Scientist: The target is the U-box domain of ubiquitin conjugation factor E4 A from Pongo abelii: DACDEFLDPIMSTLMCDPVVLPSSRVTVDRSTIARHLLSDQTDPFNRSPLTMDQIRPNTELKEKIQRWLAERKQQ

The starting antibody Fv, numbered sequentially along each chain, is: VH: QVQLQESGPGLVKPSQTLSLTCSFSGFSLSTPLMGVGWIRQPSGKGLEWLAHIVSGVIRAYNPSLKSRLTISKDTSKNQVSLKITSVTAADTAVYFCARVNLGDQALDSWGQGTLVTVSS VL: DIQMTQSTSSLSASVGDRVTITCRASQSIGKSLNWYQQKPGKAVKLLIYWASSLGSGVPSRFSGSGSGTDYTLTISSLQQEDFATYFCQQFNVNGSTFGQGTKLEIK

A model of the two together, with the target as the first chain:
């Protein structure tokens, strides 16, 4: 099983493209927040206004997930 | 129906570590946007938020106490624990746990509280 | 760090009175403001969340209002069972702060 840190906190699925929400500083998968913003232009963790252009990649976490996946394939 | 219950040592000596456990039912830490928070109240004083864990992974701590606090979970047992290191008389209080519901942005269900006294 | 101030620590009122309790934040908190009721021997109860939304099972005589830094809890017609201490709270997923509390005593 994946480390809890690697899971999207809304969908509980392994993140493919982790992104940081600037107001709450929570990391989610890009697809999760993109879907949320179609219906509600807020950060789901604190209800602050949020648009897609404010979202930034979490490169460090993405690299951690990619390393974990590579180690798993070697087993 | 949501229920939470605190358990703790009752009496702790100064400089020791205080360990508290919140046992709950009616929700799971694996439910998105749900969590457990810890709040304390010294006798005759107000409520002080200590820490919470939400969606099983998002942790936050009261910044004035952060170096002394550790919040942890056991999802299979429906338990959340709080440790407070290096306690003093100022840590004497009733300790509550409560469900964090990010849908409401609130602590929507509380335990009854457990008294912890720090004394020589 | 956000400070929450309830300037009145205690007030007395009679059954039937309209009571208003105030809470001020040190900066704008975007309506992320809750009110709680505490009675001796009972669990703390959420009354109002998101500044004005009524908590589950809360009588309609309770209402909340406010925005920015200034918030109020109103009890439109005070009942005997409303004798309690009331706390405001700014909530954030990254951290939270309570006001000092206002004790409501019934004459």
């Amino acid at each position: 099983d994946a480390c809890d840190e690697f899971l999207d906190p809304i969908m509980s699925t392994l993140m493919c493209d982790p992104v940081v929400l600037p107001s709450s500083r929570v990391t989610v998968d890009r697809s999760t927040i993109a879907r949320h913003l179609l219906s509600d232009q807020t950060d789901p963790f604190n209800r602050s206004p949020l648009t897609m252009d404010q979202i930034r990649p979490n490169t460090e976490l993405k690299e951690k997930i990619q390393r974990w996946l590579a180690e798993r394939k070697q087993q | 129906q949501v229920q939470l219950q605190e358990s703790g040592p009752g009496l702790v000596k100064p400089s020791q570590t205080l360990s508290l456990t919140c046992s709950f039912s009616g929700f799971s830490l694996s439910t998105p946007l749900m969590g457990v928070g810890w709040i304390r109240q010294p006798s005759g004083k107000g409520l002080e938020w200590l820490a919470h864990i939400v969606s099983g992974v998002i942790r936050a701590y009261n910044p004035s106490l952060k170096s002394r606090l550790t919040i942890s979970k056991d999802t299979s047992k429906n338990q959340v624990s709080l440790k407070i290191t290096s306690v003093t008389a100022a840590d004497t209080a009733v300790y509550f746990c409560a469900r964090v519901n990010l849908g409401d942005q609130a602590l929507d269900s509380w335990g009854q509280g457990t008294l912890v006294t720090v004394s020589s | 760090d956000i400070q929450m101030t309830q300037s009145t620590s205690s007030l007395s009122a009679s059954v039937g009175d309209r009571v208003t309790i105030t809470c001020r934040a040190s900066q704008s908190i975007g309506k992320s403001l809750n009110w709680y009721q505490q009675k001796p021997g009972k669990a703390v109860k959420l009354l109002i969340y998101w500044a004005s939304s009524l908590g589950s099972g809360v009588p309609s005589r309770f209402s909340g209002s406010g925005s920015g830094t200034d918030y109020t809890l109103t009890i439109s017609s005070l009942q005997q069972e409303d004798f309690a201490t009331y706390f405001c709270q700014q909530f954030n997923v990254n951290g939270s702060t309570f006001g000092q509390g206002t004790k409501l005593e019934i004459k």

Colleague: All the structures and binding effects here are predicted by computation, and none is measured.

Scientist: What does the first trial, heavy V57I + L102I + G103K, do?

Colleague: Predicted affinity increases, and this variant becomes the reference. In CDR-H2, heavy V57 lies against target D4, whereas the larger isoleucine meets target L7 and P9, more natural partners for a hydrocarbon. Heavy R59 also gains a salt bridge to target D4. In CDR-H3, heavy I102 keeps the contact with target F45, and heavy K103 keeps the backbone hydrogen bond to target R47. The substitutions arrive together, so none takes the credit alone.

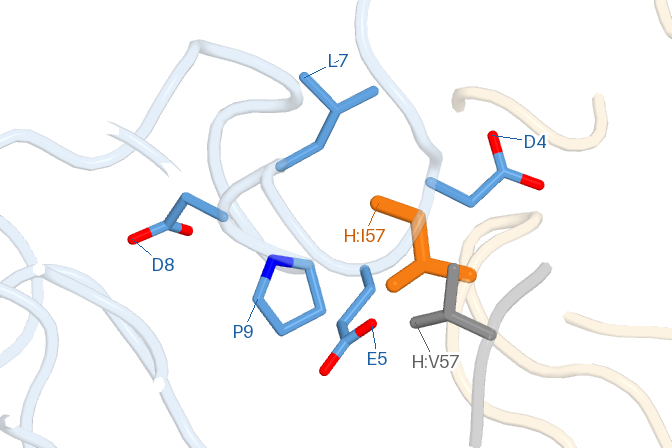
Heavy V57I is shown near target D4, L7 and P9, with the old side chain gray, the new one orange and target residues blue. The close-ups each come from a single predicted structure, whose polar contacts are dashed; only those that persist from model to model count as bonds in the text.

Scientist: How about heavy P32G + I57V + D104E?

Colleague: Predicted affinity is lower. Glycine gives up the CDR-H1 proline's contact with target I10, heavy V57 trades target L7 for D4, and the heavy R59 salt bridge disappears. Heavy 104 only grazes target R47 either way. A new hydrogen bond from the heavy S30 backbone to target S12 apparently cannot cover the losses.

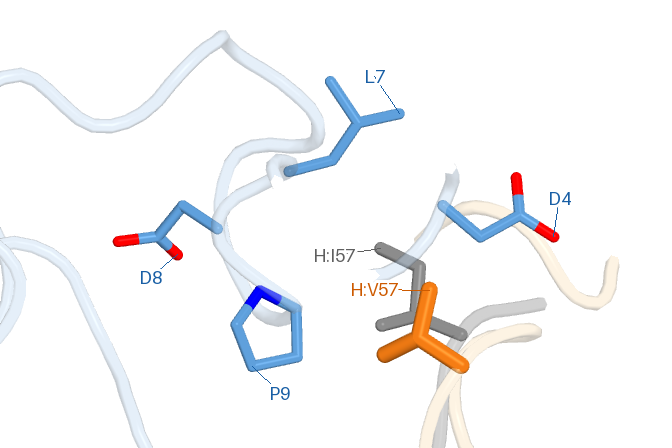
Heavy I57V appears beside target D4, L7, D8 and P9.

Scientist: And light V93P by itself?

Colleague: It is computed to be strongly unfavorable. Light V93, in CDR-L3, rests against target F45, but the proline variant cannot be placed reliably on the target, so its contacts are unknown. Proline restricts the backbone and removes an amide hydrogen, which may distort this loop.

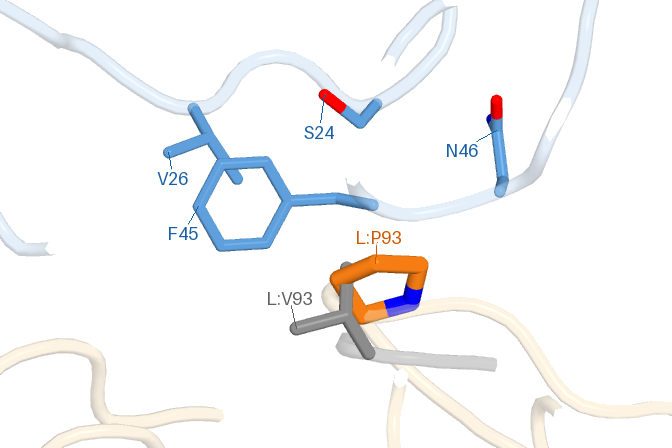
Light V93P is drawn with target S24, V26, F45 and N46.

Scientist: What happens with heavy P32F?

Colleague: Predicted affinity decreases. Both residues touch target I10, so the contacts alone don't explain it. Since the variant with glycine here also falls behind, proline's compact, rigid ring may help shape CDR-H1.

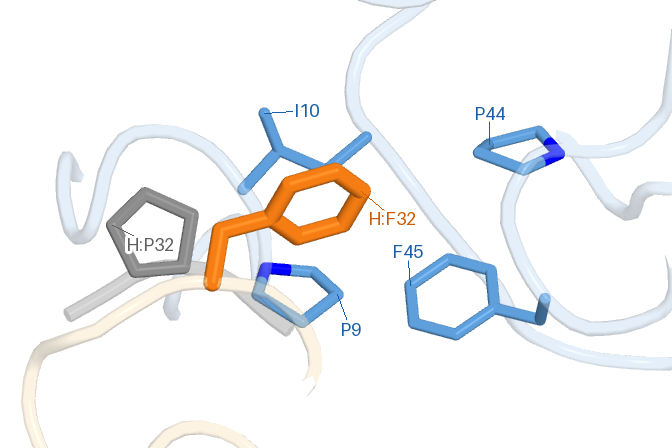
Heavy P32F is shown with target P9, I10, P44 and F45.

Scientist: How does heavy I58L compare?

Colleague: It is superior by the score and becomes the reference. Either isomer at this CDR-H2 position sits against target P9, V26 and F45, while neighboring heavy I57 now reaches target S12. Leucine branches farther from the backbone than isoleucine, which may let it settle more comfortably on the same hydrophobic patch.

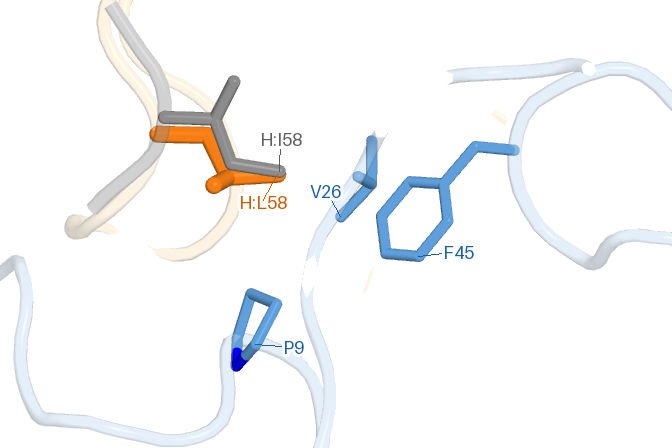
Heavy I58L appears with target P9, V26 and F45.

Scientist: What about the next residue along, with heavy R59H?

Colleague: Predicted affinity is much lower. Arginine forms a salt bridge with target D4, while histidine makes no lasting contact. Histidine is shorter and mostly uncharged at neutral pH, so it probably lacks both the reach and the charge for that pairing.

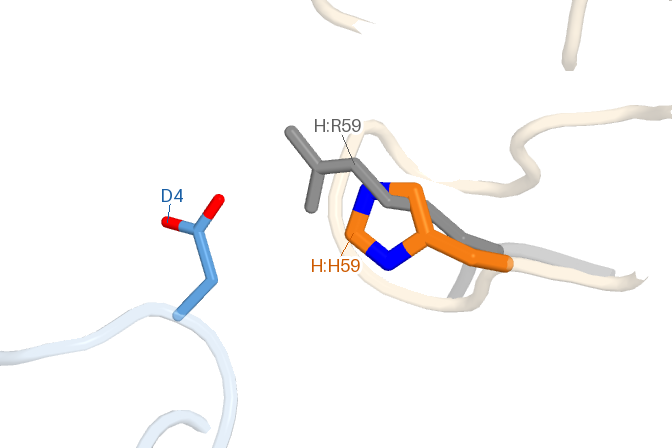
Heavy R59H is shown with target D4.

Scientist: What comes of heavy L58I + R59K + light S53K?

Colleague: That combination is inferior by the score. Heavy I58 keeps the leucine's partners but undoes a favorable substitution, and heavy I57 loses target S12. Heavy K59 fails to hold the salt bridge to target D4, suggesting that positive charge needs arginine's length and geometry here. Light 53, in CDR-L2, has no stable target contact before or after.

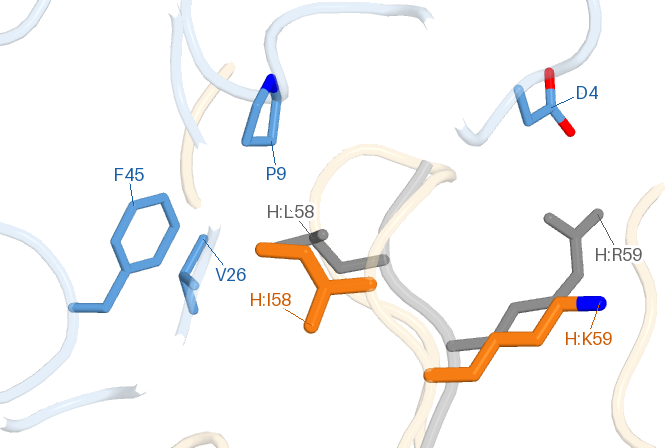
Heavy L58I + R59K is drawn with target D4, P9, V26 and F45.

Scientist: And heavy M34L + I57V + L58I?

Colleague: Predicted affinity decreases sharply. Heavy I57 spans target D4, L7, P9 and S12, and the smaller valine keeps only D4 and P9. Heavy 58 retains its partners but returns to the less favored isomer. Thinner packing along CDR-H2 is a plausible cause, though heavy 34, which stays off the target, could act indirectly.

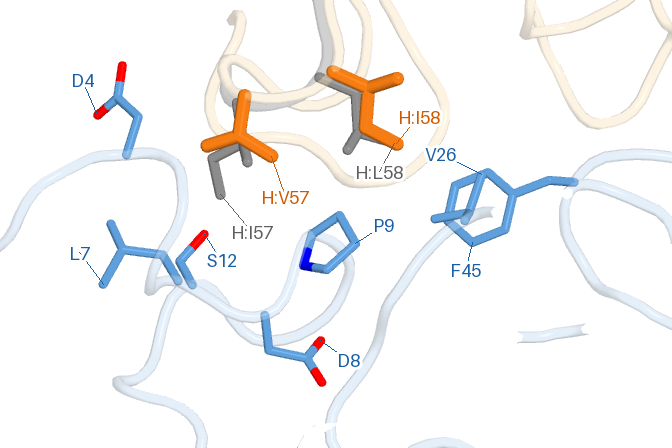
Heavy I57V + L58I appears near target D4, L7, P9, S12, V26 and F45.

Scientist: How does heavy S55G + light W50F + V93L fare?

Colleague: It is computed to be unfavorable. Glycine removes the CDR-H2 hydroxyl that hydrogen-bonds to the target P9 backbone. Light F50 still lies against target R47, and light L93 against target F45. Elsewhere, heavy L33 picks up target I10, but heavy I57 loses target S12 and light N94 loses its bond to the target S24 backbone. The missing hydrogen bonds may matter, but the trial cannot separate the causes.

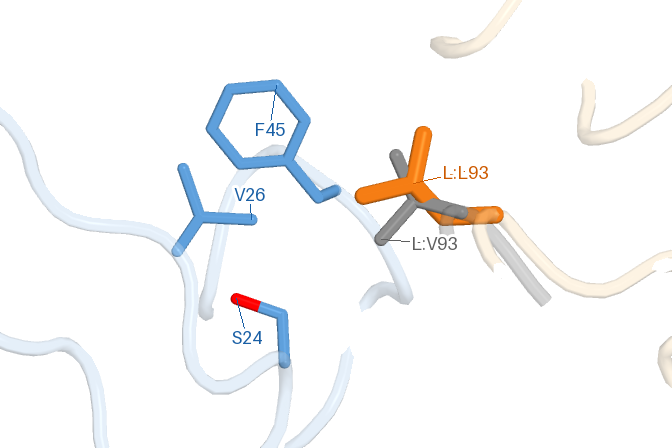
Light V93L is shown with target S24, V26 and F45.

Scientist: What about heavy L33I + S55D + G56D?

Colleague: Predicted affinity is far lower. In the reference, heavy L33 meets target F45, heavy S55 bonds to the target P9 backbone, and heavy G56 brushes target D4. The variant has no dependable modelled placement, so any explanation is tentative. Aspartate cannot donate serine's hydrogen bond, and added negative charge near target D4 could be repelled.

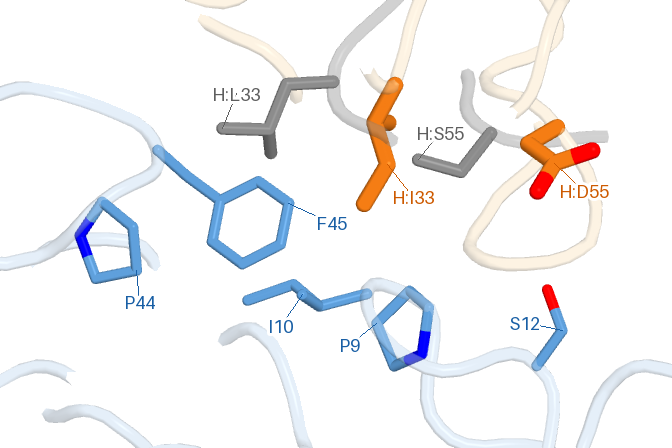
Heavy L33I + S55D is laid onto the reference's pose, beside target P9, I10, S12, P44 and F45.

Scientist: Where does heavy I57V + K103E + light N94H land?

Colleague: By the score, it is inferior to the reference. Heavy 57 loses target S12 and heavy L58 loses target V26, although light W50 adds target N46. Heavy E103 and light H94 preserve the hydrogen bonds to target R47 and S24, respectively. Reduced CDR-H2 packing could be responsible, as could the charge reversal at heavy 103.

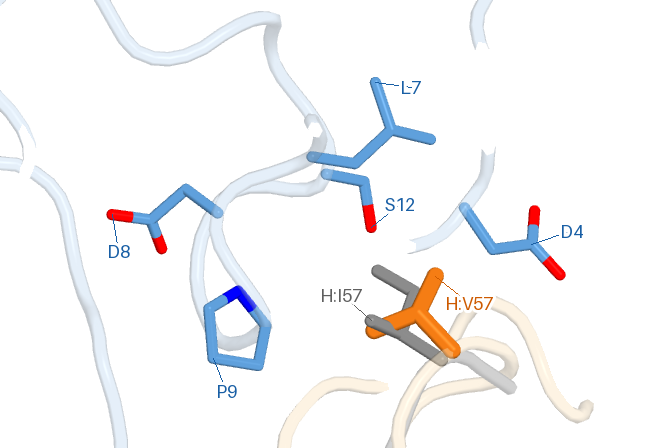
Heavy I57V is drawn with target D4, L7, P9 and S12.

Scientist: And heavy M34L + light G55Q + N94H?

Colleague: Predicted affinity is about the same, so the reference stays. Neither heavy 34 nor light 55 engages the target steadily, and light H94 bonds to the target S24 backbone as asparagine does. Heavy Q105 loses its hydrogen bond to the target F45 backbone, with no evident net cost.

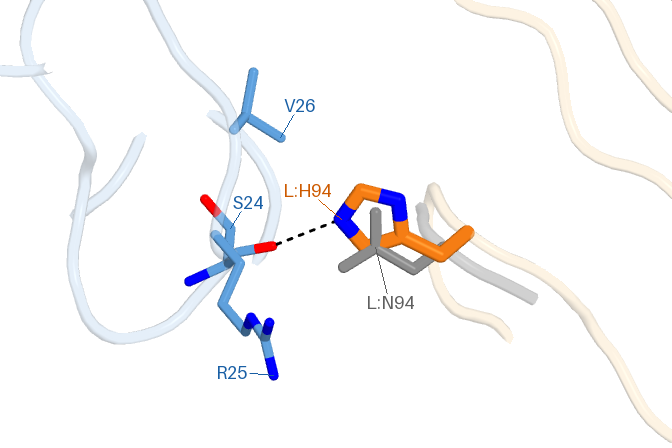
Light N94H appears beside target S24, R25 and V26.

Scientist: What does heavy L33F + light N92D + V93I give?

Colleague: Predicted affinity is higher, making this the new reference. Heavy F33 extends the leucine's contact with target F45 to I10 and P44 as well. Light I93 likewise keeps target F45 and adds S24 and V26, while light 92, previously out of contact, now skims target N46. The larger hydrophobic side chains seem to cover the surface around target F45 more fully, though no single substitution is isolated.

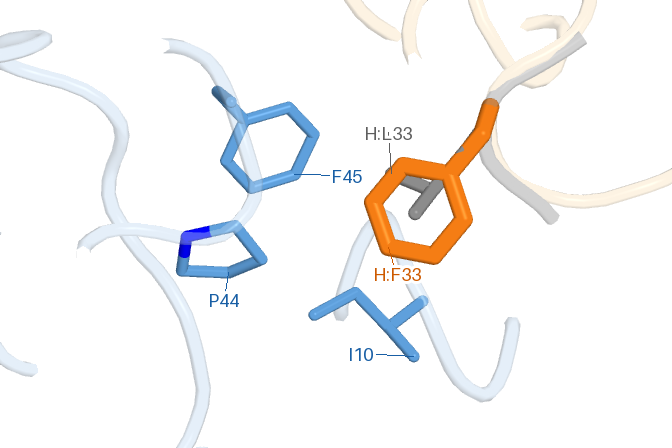
Heavy L33F is shown with target I10, P44 and F45.

Scientist: How about heavy P32V + I102L + light I93L?

Colleague: The set is computed to be highly unfavorable. Heavy V32 still meets target I10, and heavy L102 target F45. Light L93, however, keeps target F45 while letting go of S24 and V26, and heavy S55 loses its bond to target P9. Leucine and isoleucine are the same size, so branching may matter, along with the loss of proline's rigidity.

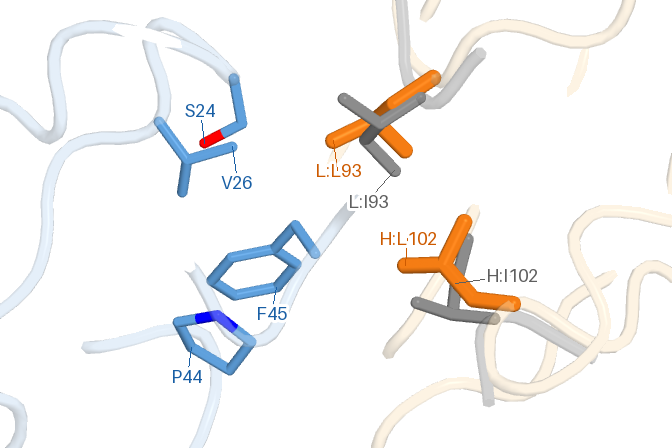
Light I93L + heavy I102L is drawn with target S24, V26, P44 and F45.

Scientist: What does heavy I102F do alone?

Colleague: Predicted affinity decreases steeply. Both side chains contact target F45, so no lost partner accounts for it. The ring may be too bulky or too flat for the space that isoleucine fills.

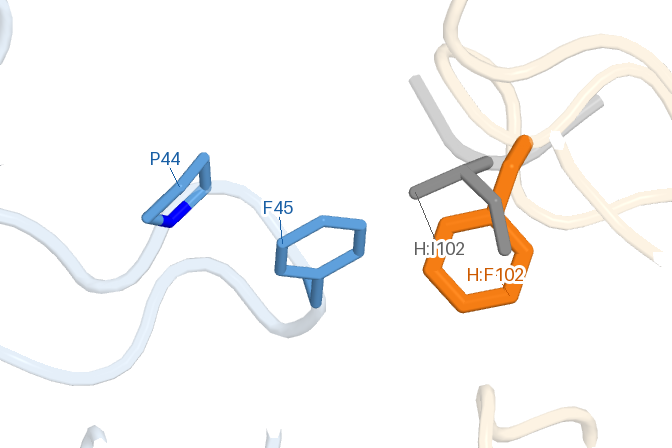
Heavy I102F appears with target P44 and F45.

Scientist: And heavy S55T + L58I + R59Y?

Colleague: This variant's predicted affinity is lower. Heavy T55 touches target P9 without serine's hydrogen bond, and heavy Y59 replaces the salt bridge to target D4 with a glancing contact. Heavy I58 keeps the same partners, and heavy Q105 gains target N46. The lost polar interactions probably contribute, as may the return to isoleucine.

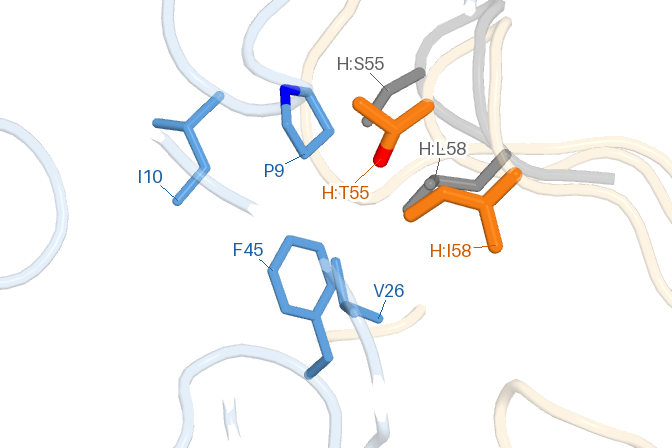
Heavy L58I + S55T is shown near target P9, I10, V26 and F45.

Scientist: What is the effect of heavy K103R?

Colleague: Predicted affinity is essentially unchanged, and the reference keeps lysine. Heavy 103 bonds to target R47 through its own backbone, which may be why exchanging one positive side chain for another matters little.

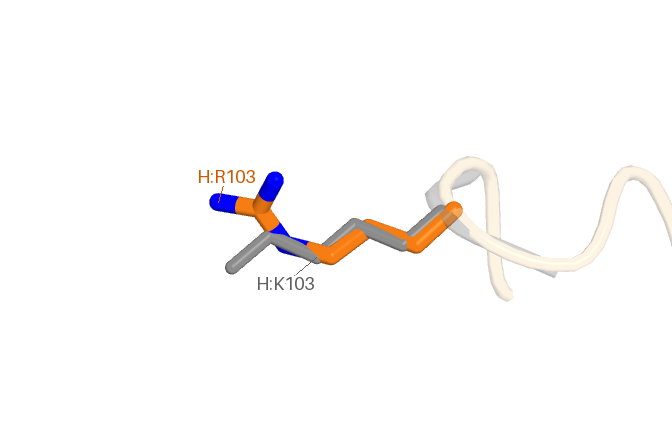
Heavy K103R is shown with no target residue close enough to be drawn.

Scientist: Which design is best overall?

Colleague: The one carrying heavy L33F + V57I + I58L + L102I + G103K and light N92D + V93I. Its predicted affinity is far higher than the starting design's, and its interface is modelled with confidence.

Its sequence is: VH: QVQLQESGPGLVKPSQTLSLTCSFSGFSLSTPFMGVGWIRQPSGKGLEWLAHIVSGILRAYNPSLKSRLTISKDTSKNQVSLKITSVTAADTAVYFCARVNIKDQALDSWGQGTLVTVSS VL: DIQMTQSTSSLSASVGDRVTITCRASQSIGKSLNWYQQKPGKAVKLLIYWASSLGSGVPSRFSGSGSGTDYTLTISSLQQEDFATYFCQQFDINGSTFGQGTKLEIK

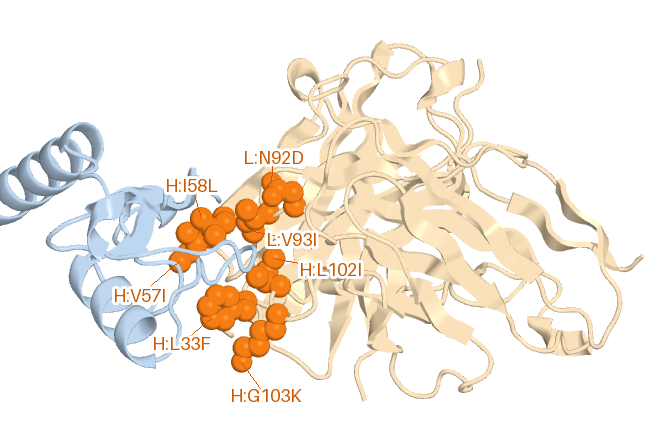
The whole final complex shows the target in pale blue and the binder in pale orange, with side chains that differ from the start as orange spheres.

Scientist: So what does this target want from a binder?

Colleague: The predictions favor closely fitted hydrophobic side chains around target F45: phenylalanine at heavy 33, leucine at heavy 58, and isoleucine at heavy 102 and light 93. Alongside, they favor proline at heavy 32 against target I10 and isoleucine at heavy 57 against target L7 and P9. Single substitutions support the choices at heavy 32, 58 and 102, while the others rest on combinations.

Among polar contacts, they favor arginine at heavy 59, which joins framework residue heavy K73 in pairing with target D4, and serine at heavy 55 for the target P9 backbone. Heavy Q105 and light N94 also bond to the target backbone, while light W50 and the heavy 103 backbone hold target R47. Heavy 103 accepts lysine or arginine, and light 94 appears to tolerate histidine.

The predictions argue against proline at light 93, phenylalanine at heavy 32 or 102, and replacing heavy R59. Less directly, they discourage valine at heavy 57 and acidic residues at heavy 55 and 56. Shape seems to count as much as hydrophobicity, since even leucine and isoleucine can differ in predicted affinity while touching the same target residues.